# Redesigning a minibinder against an OmpR-family response regulator

The target was a DNA-binding response regulator of the OmpR family from Streptosporangiales, possibly a single domain of it.

Target sequence: MRVLIVEDEAALADIVAEGLRDEGIAADVAYDTDSGTMLATTHKYDVIVLDRDTPALGYEDTRRRLAASRARLLVVAAPGDLETSPGADAYLTKPFTYPELIERVRALGTGGGHRVGL

Starting binder: MFFFSRKNDDDERERIEERKREIKRLLRRFWRDKTEKIESHDDGGEEREKLEIFWSLIKEFSELFRRLKSGENLSDFEKELDRIYRKLKRLYR

In silico complex, binder last:
Amino acid sequence: MRVLIVEDEAALADIVAEGLRDEGIAADVAYDTDSGTMLATTHKYDVIVLDRDTPALGYEDTRRRLAASRARLLVVAAPGDLETSPGADAYLTKPFTYPELIERVRALGTGGGHRVGL
Amino acid sequence: MFFFSRKNDDDERERIEERKREIKRLLRRFWRDKTEKIESHDDGGEEREKLEIFWSLIKEFSELFRRLKSGENLSDFEKELDRIYRKLKRLYR
Repeated sequence: MRVLIVEDEAALADIVAEGLRDEGIAADVAYDTDSGTMLATTHKYDVIVLDRDTPALGYEDTRRRLAASRARLLVVAAPGDLETSPGADAYLTKPFTYPELIERVRALGTGGGHRVGL
Repeated sequence: MFFFSRKNDDDERERIEERKREIKRLLRRFWRDKTEKIESHDDGGEEREKLEIFWSLIKEFSELFRRLKSGENLSDFEKELDRIYRKLKRLYR
């Protein structure tokens, strides 16, 4: 399973990526939406973790650009921002714990673009 | 004399990078090791408060590196790293 982290808080991005790698999950980091969309279109990811607060173009445009990939989308947001973050496959609220992230990523990665039972 | 200025800056940057790696390592270990038992439905106990403090330290740490890129004084940077480190060590207690 390969995951892309799109997160402009560099320390958070690195910590999340290292946490996934500690679980044997390959992880790449993009610190802005332009880098994230470029990586998503040039590599295959099973899950994209997008922080809702990553700026520049707003959520819907970023979601559309990432939707060009087959990856499942996990949006991370402050509780008050969930209603303005439609169209993701799953959500986490900040602050989140290590097991919350790992469990959500694994759940999405199991179904991420692969057909079960075929 | 100018050699000393350039050499001192390189040594100071290397020390800062090592300290940065150490703090990042500790933040990751806290998140992995100490949040394992905290559930999202936890009603604001001491463990949840530690998660909130941890989250604020991540933000402080990230902001500090933005300031460094803008040419901020390196001695102020080390002082702020030490403050973050001390707060982080208290979370481990």

All structures and binding outcomes here were predicted by computer, and none was measured.

## The hydrophobic surface around the target's Phe96

Round 1 made two replacements in the starting binder, K24G and W55I. Lys24, on the binder's helix 1, had formed a salt bridge with the target's Asp14, while Trp55, on helix 2, lay against the target's Leu12, Lys94, Pro95 and Phe96. Predicted affinity was far lower, and no reliable complex emerged. Isoleucine probably covered too little of that surface, though glycine also removed the salt bridge and may have loosened the helix.

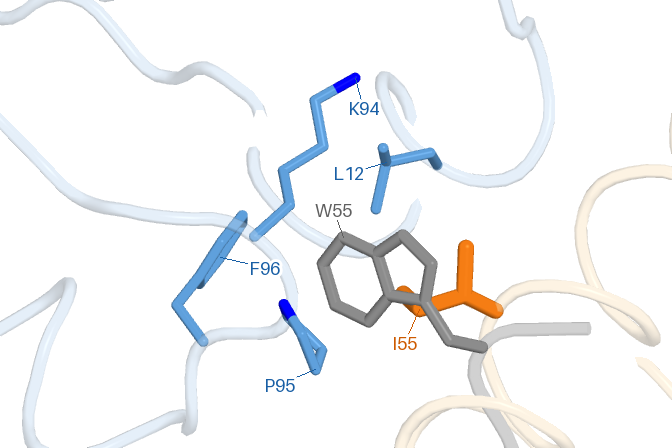
W55I beside the target's Leu12, Lys94, Pro95 and Phe96, with the old side chain gray, the new one orange and target residues blue. These views use one predicted model apiece and draw its polar contacts as dashes; the description keeps to bonds found in a majority of the models.

Round 2 returned to the starting binder with W31F and W55F. Trp31, on helix 1, had touched the target's Ile15, Val16, Phe96, Thr97, Tyr98 and Leu101, and hydrogen-bonded to the Phe96 backbone. The calculation favored the pair, which became the template, the design on which further replacements were made. Phe31 gave up Val16 and the hydrogen bond, while Phe55 kept all the tryptophan's partners. The binder's Leu51 now reached the target's Phe96, so smaller rings may have allowed a closer fit.

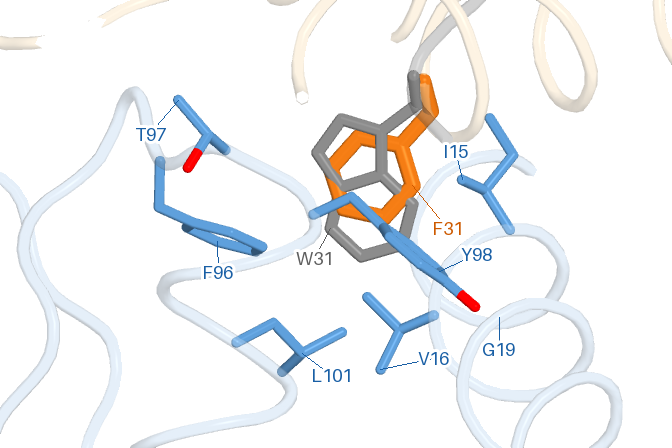
W31F among the target's Ile15, Val16, Phe96, Tyr98 and Leu101.

Round 3 combined F31L, E36K, R48Q and R66K. Phe31 sat in the hydrophobic patch, Glu36 touched the target's Pro99, Arg48 hydrogen-bonded to its Pro95 backbone, and Arg66 grazed its Asp8. The set was expected to hurt binding badly. All the new side chains made only glancing contacts, and the hydrogen bond disappeared. Leucine's poor coverage of the patch was a plausible cause, but was not tested alone.

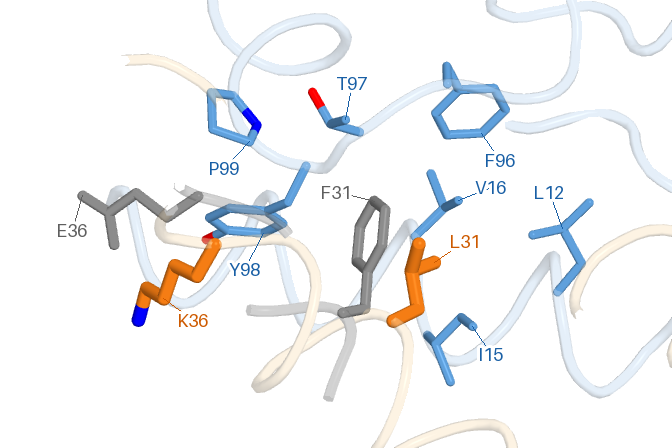
F31L and E36K near the target's Ile15, Phe96, Tyr98 and Pro99.

## The end of helix 1 and the face of helix 2

In round 4 the replacements were T35I and F61N. Thr35 had rested on the target's Thr97 and hydrogen-bonded to its Tyr98 backbone, and Phe61 had touched its Ala11. The calculation strongly disfavored them. Ile35 shifted onto Tyr98 and Pro99, Asn61 found no lasting partner, and the binder's Phe31 lost the target's Leu101. Without a hydroxyl, isoleucine could not reproduce threonine's bond, which may have helped to position the helix.

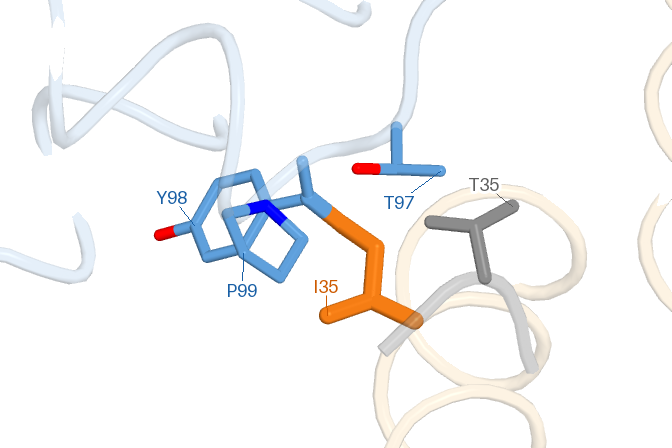
T35I beside the target's Thr97, Tyr98 and Pro99.

Round 5 introduced E36P, late in helix 1 opposite the target's Pro99, and K59R, on helix 2 against the target's Glu9. Predicted affinity was higher, and this became the template. Pro36 touched the target's Tyr98 as well as Pro99, and Arg59 stayed on Glu9, although the binder's Ile38 eased away from the target's Thr97. Proline perhaps offered a compact, nonpolar surface where the helix was ending anyway, but the two contributions could not be separated.

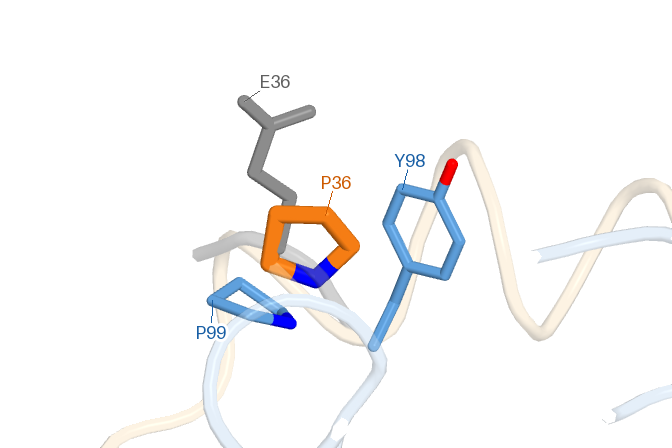
E36P next to the target's Tyr98 and Pro99.

Round 6 tried F31M, in the hydrophobic patch, with S62M. Ser62, on helix 2, had touched the target's Glu9 and hydrogen-bonded to its Ala11 backbone. This pair lowered predicted affinity. Met31 fell short of the target's Leu101, and Met62 spread over Glu9, Ala10 and Ala11 without the hydrogen bond. The binder's Arg28 also lost its salt bridge to the target's Glu18. Flexible chains seemed poor substitutes for a rigid ring and a small hydrogen-bonding group.

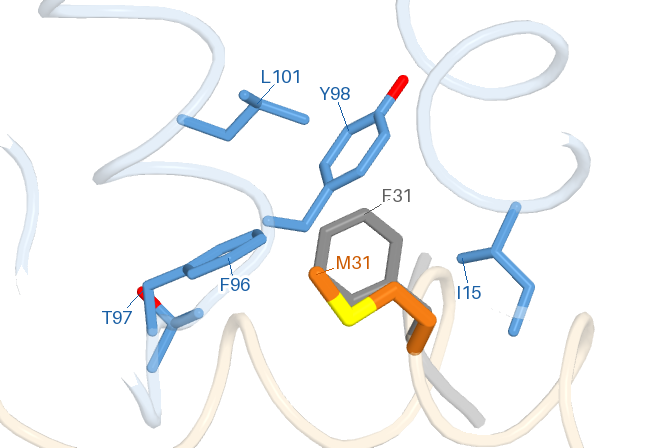
F31M among the target's Ile15, Phe96, Thr97, Tyr98 and Leu101.

Round 7 made F55K and F61K, replacing the rings that lay on the target's Leu12 and Lys94–Phe96 and on its Ala11, respectively. Predicted affinity fell steeply, and the binder could not be placed with any certainty. The lysines presumably brought charge onto largely nonpolar surface, with Lys55 also facing the like charge of the target's Lys94.

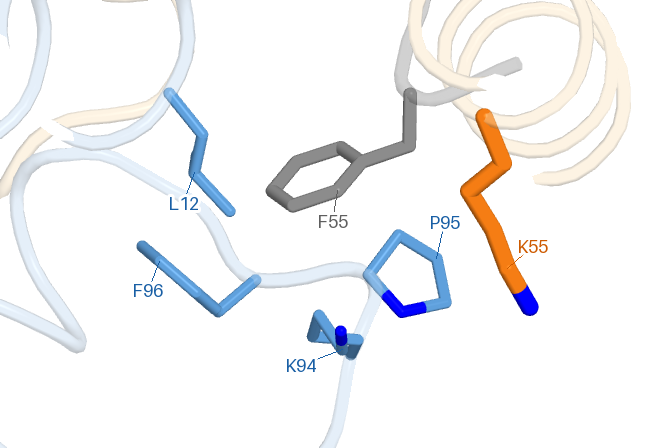
F55K laid onto the earlier design's pose, with the target's Leu12, Lys94, Pro95 and Phe96.

Round 8 brought together T35E, L51M, F55L and I58V. Besides the hydrogen-bonding Thr35 and the aromatic Phe55, it changed Leu51, which covered the target's Pro95–Thr97, and Ile58, which met its Ala11, Leu12 and Ile15. The combination was heavily disfavored by the calculation and gave no trustworthy binding mode. Shrinking neighboring hydrophobic side chains while adding a charge at position 35 was probably too much at once.

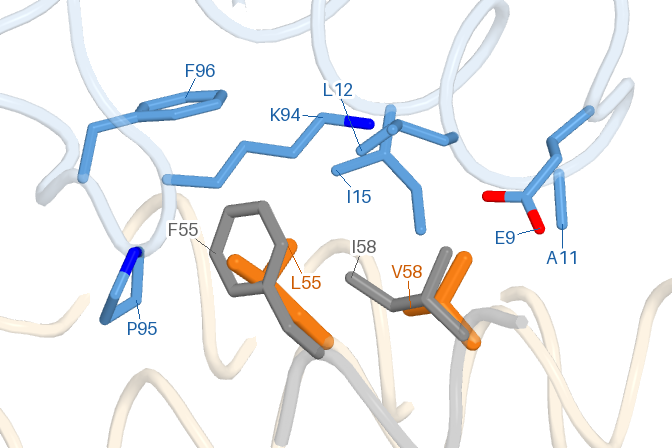
I58V and F55L opposite the target's Ala11, Leu12, Ile15 and Lys94–Phe96.

## The acidic edge and the binder's connecting loop

Round 9 comprised R28Y, T35L, P36L and I38N. Arg28, on helix 1, had formed salt bridges with the target's Glu18 and Asp22, while Thr35, Pro36 and, marginally, the loop residue Ile38 met its Thr97–Pro99 stretch. These replacements were expected to hurt considerably. Tyr28 lay across the target's Ile15, Glu18, Gly19 and Asp22 and hydrogen-bonded to Asp22, but positions 35, 36 and 38 all disengaged. That release probably outweighed anything the tyrosine added.

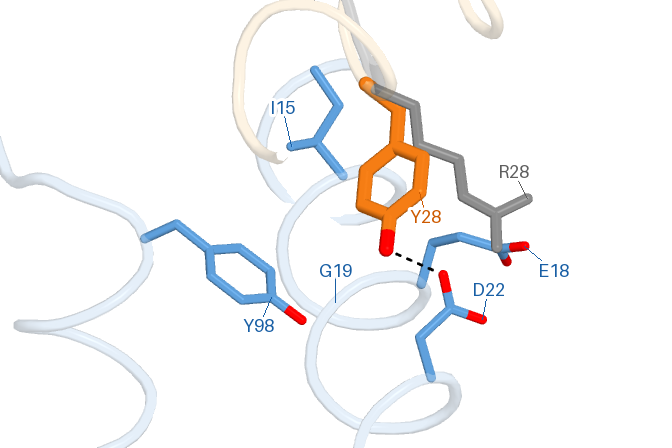
R28Y alongside the target's Ile15, Glu18, Gly19 and Asp22.

Round 10 paired S40L, at a loop position with no consistent target contact in the template, with R48H, at the helix 2 arginine bonded to the target's Pro95 backbone. Predicted affinity was essentially unchanged, and the template stayed. Leu40 picked up the target's Thr97 and Glu100, while His48 merely brushed Pro95. Either the gain offset the loss or neither mattered much.

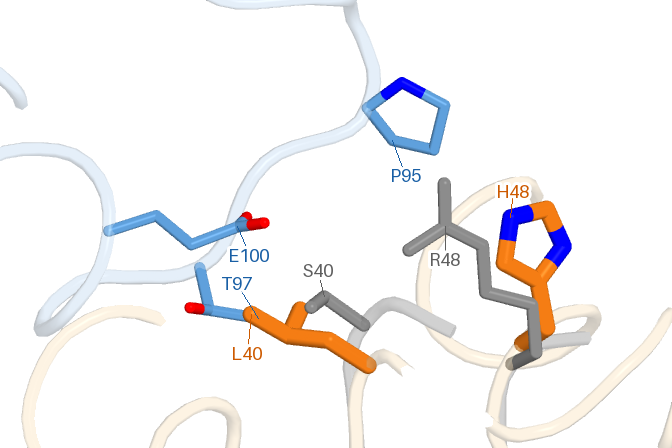
S40L and R48H near the target's Pro95, Thr97 and Glu100.

Round 11 tested E52K, where the glutamate touched the target's Pro95, and S62N, at the serine bonded to its Ala11 backbone. The calculation had no real preference, so neither was kept. Lys52 still touched Pro95, suggesting that charge mattered little there. Asn62 bonded to the backbone of both Ala10 and Ala11, apparently doing serine's job. The binder's Arg32 and Arg48 gained polar contacts with the target's Tyr98 and Glu100, respectively, while its Arg59 left the target's Glu9.

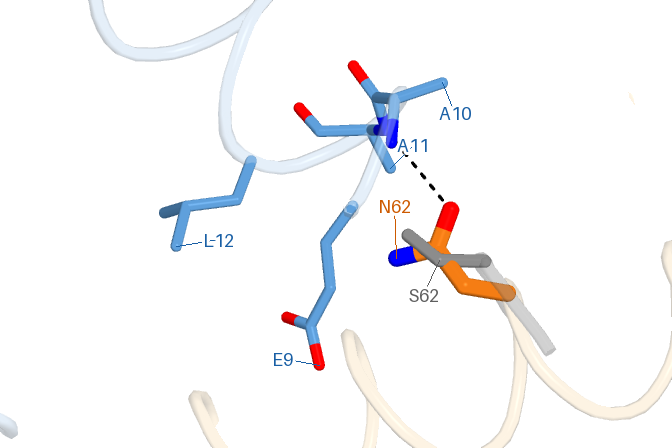
S62N beside the target's Glu9, Ala10, Ala11 and Leu12.

## Helix 2 along the target's Pro95 loop

Round 12 made S40P, L51Y, R59K and F65M. Leu51 had covered the target's Pro95, Phe96 and Thr97, and Arg59 its Glu9, whereas Ser40 and Phe65 had no regular partners. Predicted affinity was much lower. Tyr51 lost Pro95, Lys59 hardly reached Glu9, and Pro40 and Met65 remained unengaged. The binder's Pro36 also slipped off the target's Tyr98. Tyrosine may have fitted poorly in leucine's place, or proline may have distorted the binder's loop.

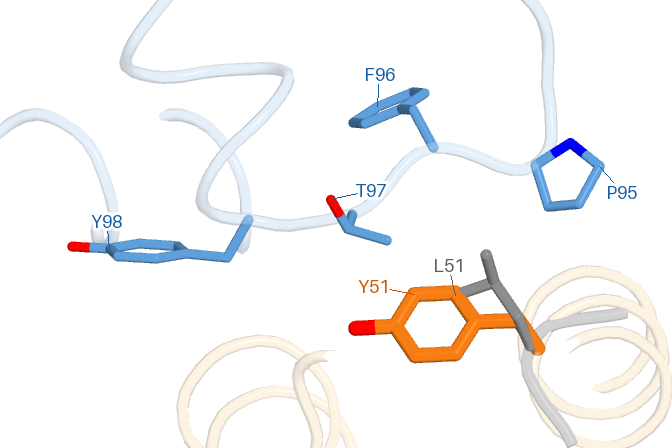
L51Y against the target's Pro95, Phe96, Thr97 and Tyr98.

Round 13 combined R28H, S40A, F55L and F61Y, changing the arginine paired with the target's Glu18 and Asp22, the free loop serine, and the rings over its Pro95 region and Ala11. The set was expected to hurt binding. Leu55 kept the target's Lys94 and Pro95 but lost Leu12 and Phe96. His28 traded salt bridges for a hydrogen bond to Asp22, while Ala40 and Tyr61 only skimmed Glu100 and Ala11. Leucine apparently could not span the surface that a ring covered.

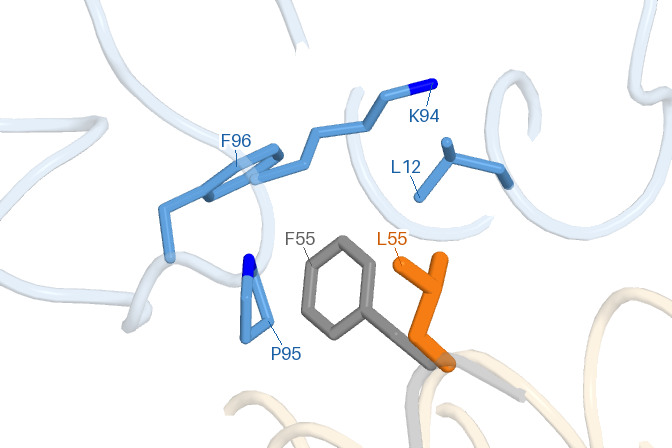
F55L with the target's Leu12, Lys94, Pro95 and Phe96.

## The helix 1 arginines and the surface around the target's Ile15

Round 14 placed F31D in the hydrophobic patch and R32M next to it. Arg32 had lain against the target's Tyr98 and formed a salt bridge with its Asp22. Predicted affinity dropped sharply, leaving no credible arrangement of the two chains. Burying a carboxylate among nonpolar side chains was the likeliest problem, possibly compounded by the lost charge pair.

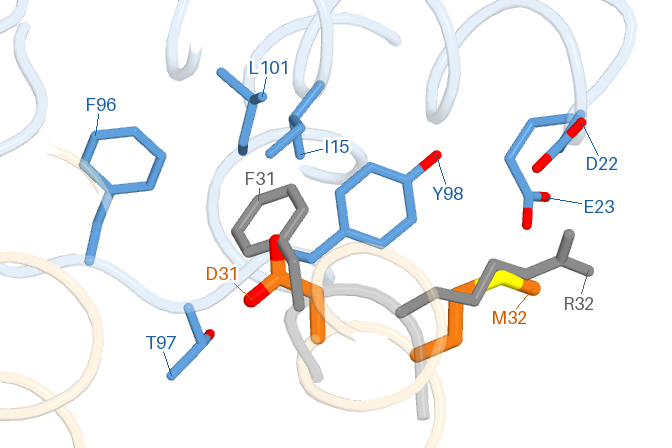
F31D and R32M near the target's Ile15, Asp22, Phe96, Tyr98 and Leu101.

Round 15 changed that arginine again, with R32Y, and added I58P at the residue touching the target's Ala11, Leu12 and Ile15. The calculation disfavored this by a wide margin and did not settle on a complex. Proline lacks the backbone NH that a helix needs, so at position 58 it probably disrupted helix 2. The tyrosine's own effect remained unknown.

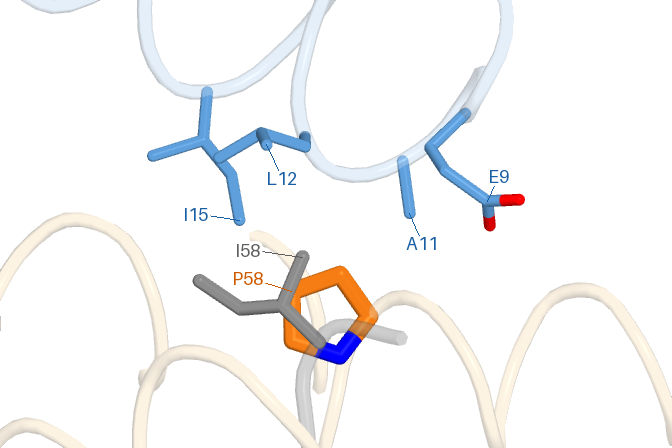
I58P facing the target's Glu9, Ala11, Leu12 and Ile15.

Round 16 tried R28S and R59K, at the arginines facing the target's Glu18 and Asp22 and its Glu9, respectively. Predicted affinity held about level, and the template was retained. Ser28 hydrogen-bonded to Glu18, Lys59 stayed against Glu9, and the binder's Lys24 came to rest on the target's Asp14. The Arg28 salt bridges thus seemed dispensable, perhaps because water competes well for exposed charges.

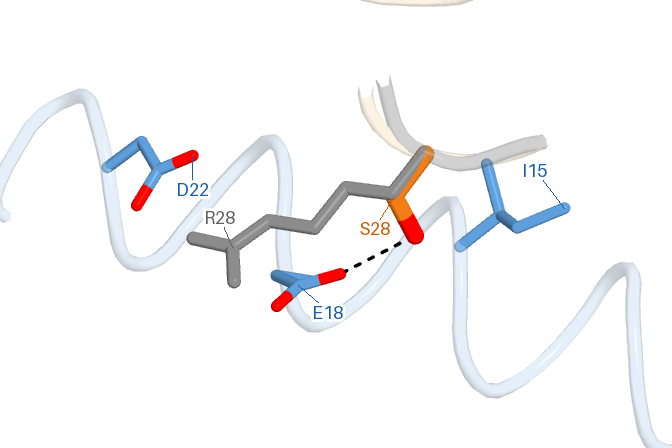
R28S near the target's Ile15, Glu18 and Asp22.

Round 17 revisited positions 32 and 58 with R32H and I58V, where arginine had met the target's Asp22 and Tyr98, and isoleucine its Ala11, Leu12 and Ile15. The pair was expected neither to help nor to hurt, and was not carried forward. His32 kept both neighbors without the salt bridge, and Val58 lost only Ile15. Both sites evidently tolerated a smaller residue that preserved most of the packing.

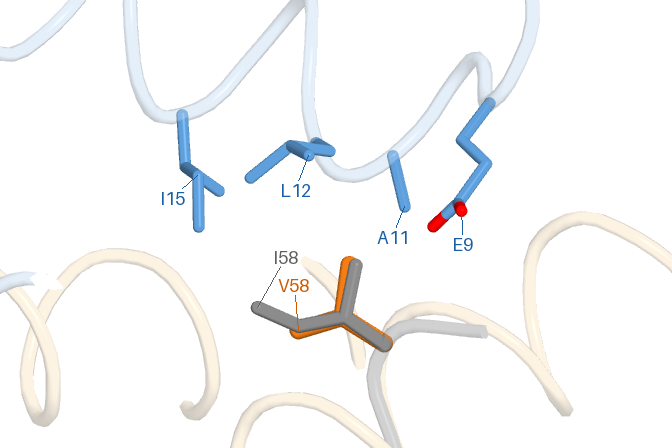
I58V opposite the target's Glu9, Ala11, Leu12 and Ile15.

Round 18 consisted of R32I, I38V, L51M and R66P. Arg32 had contacted the target's Asp22 and Tyr98 and Leu51 its Pro95–Thr97, while Ile38 and Arg66 only grazed its Thr97 and Asp8. The result was a far lower predicted affinity. Ile32 touched the target's Gly19 and Tyr98, Met51 lost Phe96, and Val38 and Pro66 made no lasting contact. The binder's Thr35 lost its hydrogen bond and Pro36 came away altogether. The end of helix 1 seemed to have lifted off, and the proline may also have strained helix 2.

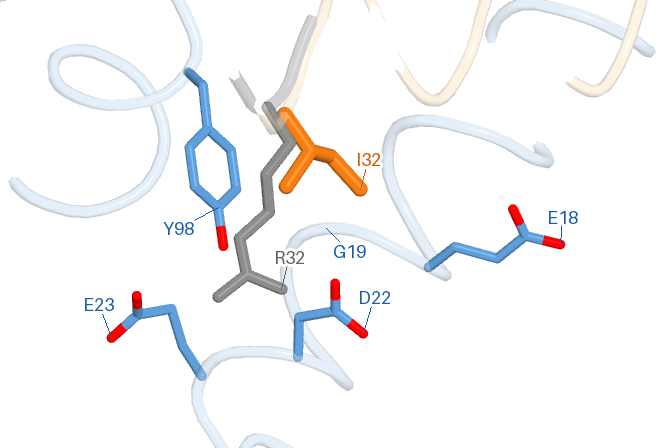
R32I near the target's Glu18, Gly19, Asp22 and Tyr98.

Round 19 made R48Y, I58L, F65M and L68A, all on helix 2. Arg48 had bonded to the target's Pro95 backbone and Ile58 had touched its Ala11, Leu12 and Ile15, while Phe65 and Leu68 had no steady partners. The calculation favored this set, and it became the template. Tyr48 lay against Pro95, Leu58 kept isoleucine's partners, and Met65 and Ala68 stayed clear of the target. The binder's Phe54 gained the target's Ile15 and Ser62 added a bond to the Ala10 backbone, while the binder's Leu27, Glu52 and Phe61 lost contact. Helix 2 may have reseated, helped by leucine's greater helical propensity, but no single replacement could be credited.

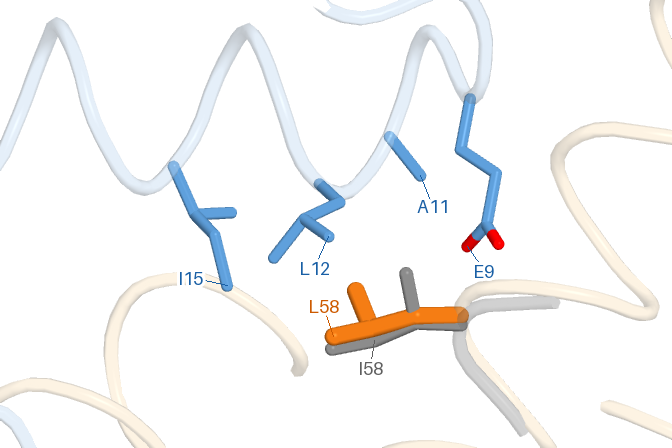
I58L against the target's Glu9, Ala11, Leu12 and Ile15.

## The resulting interface

The round 19 design was the best overall, with a confidently modelled interface and far higher predicted affinity than the starting binder. It carried W31F, E36P, R48Y, W55F, I58L, K59R, F65M and L68A.

Final binder: MFFFSRKNDDDERERIEERKREIKRLLRRFFRDKTPKIESHDDGGEEYEKLEIFFSLLREFSELMRRAKSGENLSDFEKELDRIYRKLKRLYR

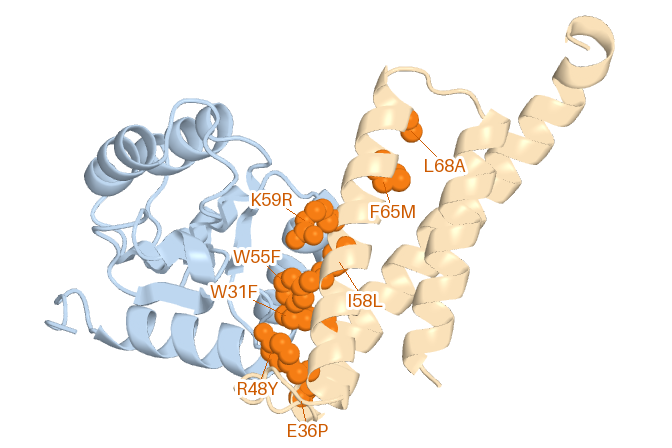
The whole final complex, with the target pale blue, the binder pale orange and side chains that differ from the start as orange spheres.

For this target, the predictions favored a nonpolar center covering its Leu12, Ile15, Pro95, Phe96 and Tyr98. They preferred phenylalanine at binder positions 31 and 55, supported by leucine at 51 and an aliphatic residue at 58, with Phe54 and Tyr48 extending the contact. Around that center they favored small residues able to hydrogen-bond to the target's backbone: threonine at 35 for Tyr98, and serine or asparagine at 62 for Ala10 and Ala11. A compact proline at 36 suited the target's Tyr98 and Pro99.

The binder's Arg28, Arg32 and Arg59 complemented the target's acidic Glu18, Asp22 and Glu9, but appeared negotiable, since serine, histidine and lysine, respectively, were tolerated. The calculations disfavored every design with a charged or aliphatic residue at 31 or 55, a replacement for Thr35 or Leu51, or a proline within helix 2. Variants at Phe61 fared poorly too, although it no longer touched the target in the final design. Because replacements always came in groups, these patterns were firmer guides than the verdict on any one residue.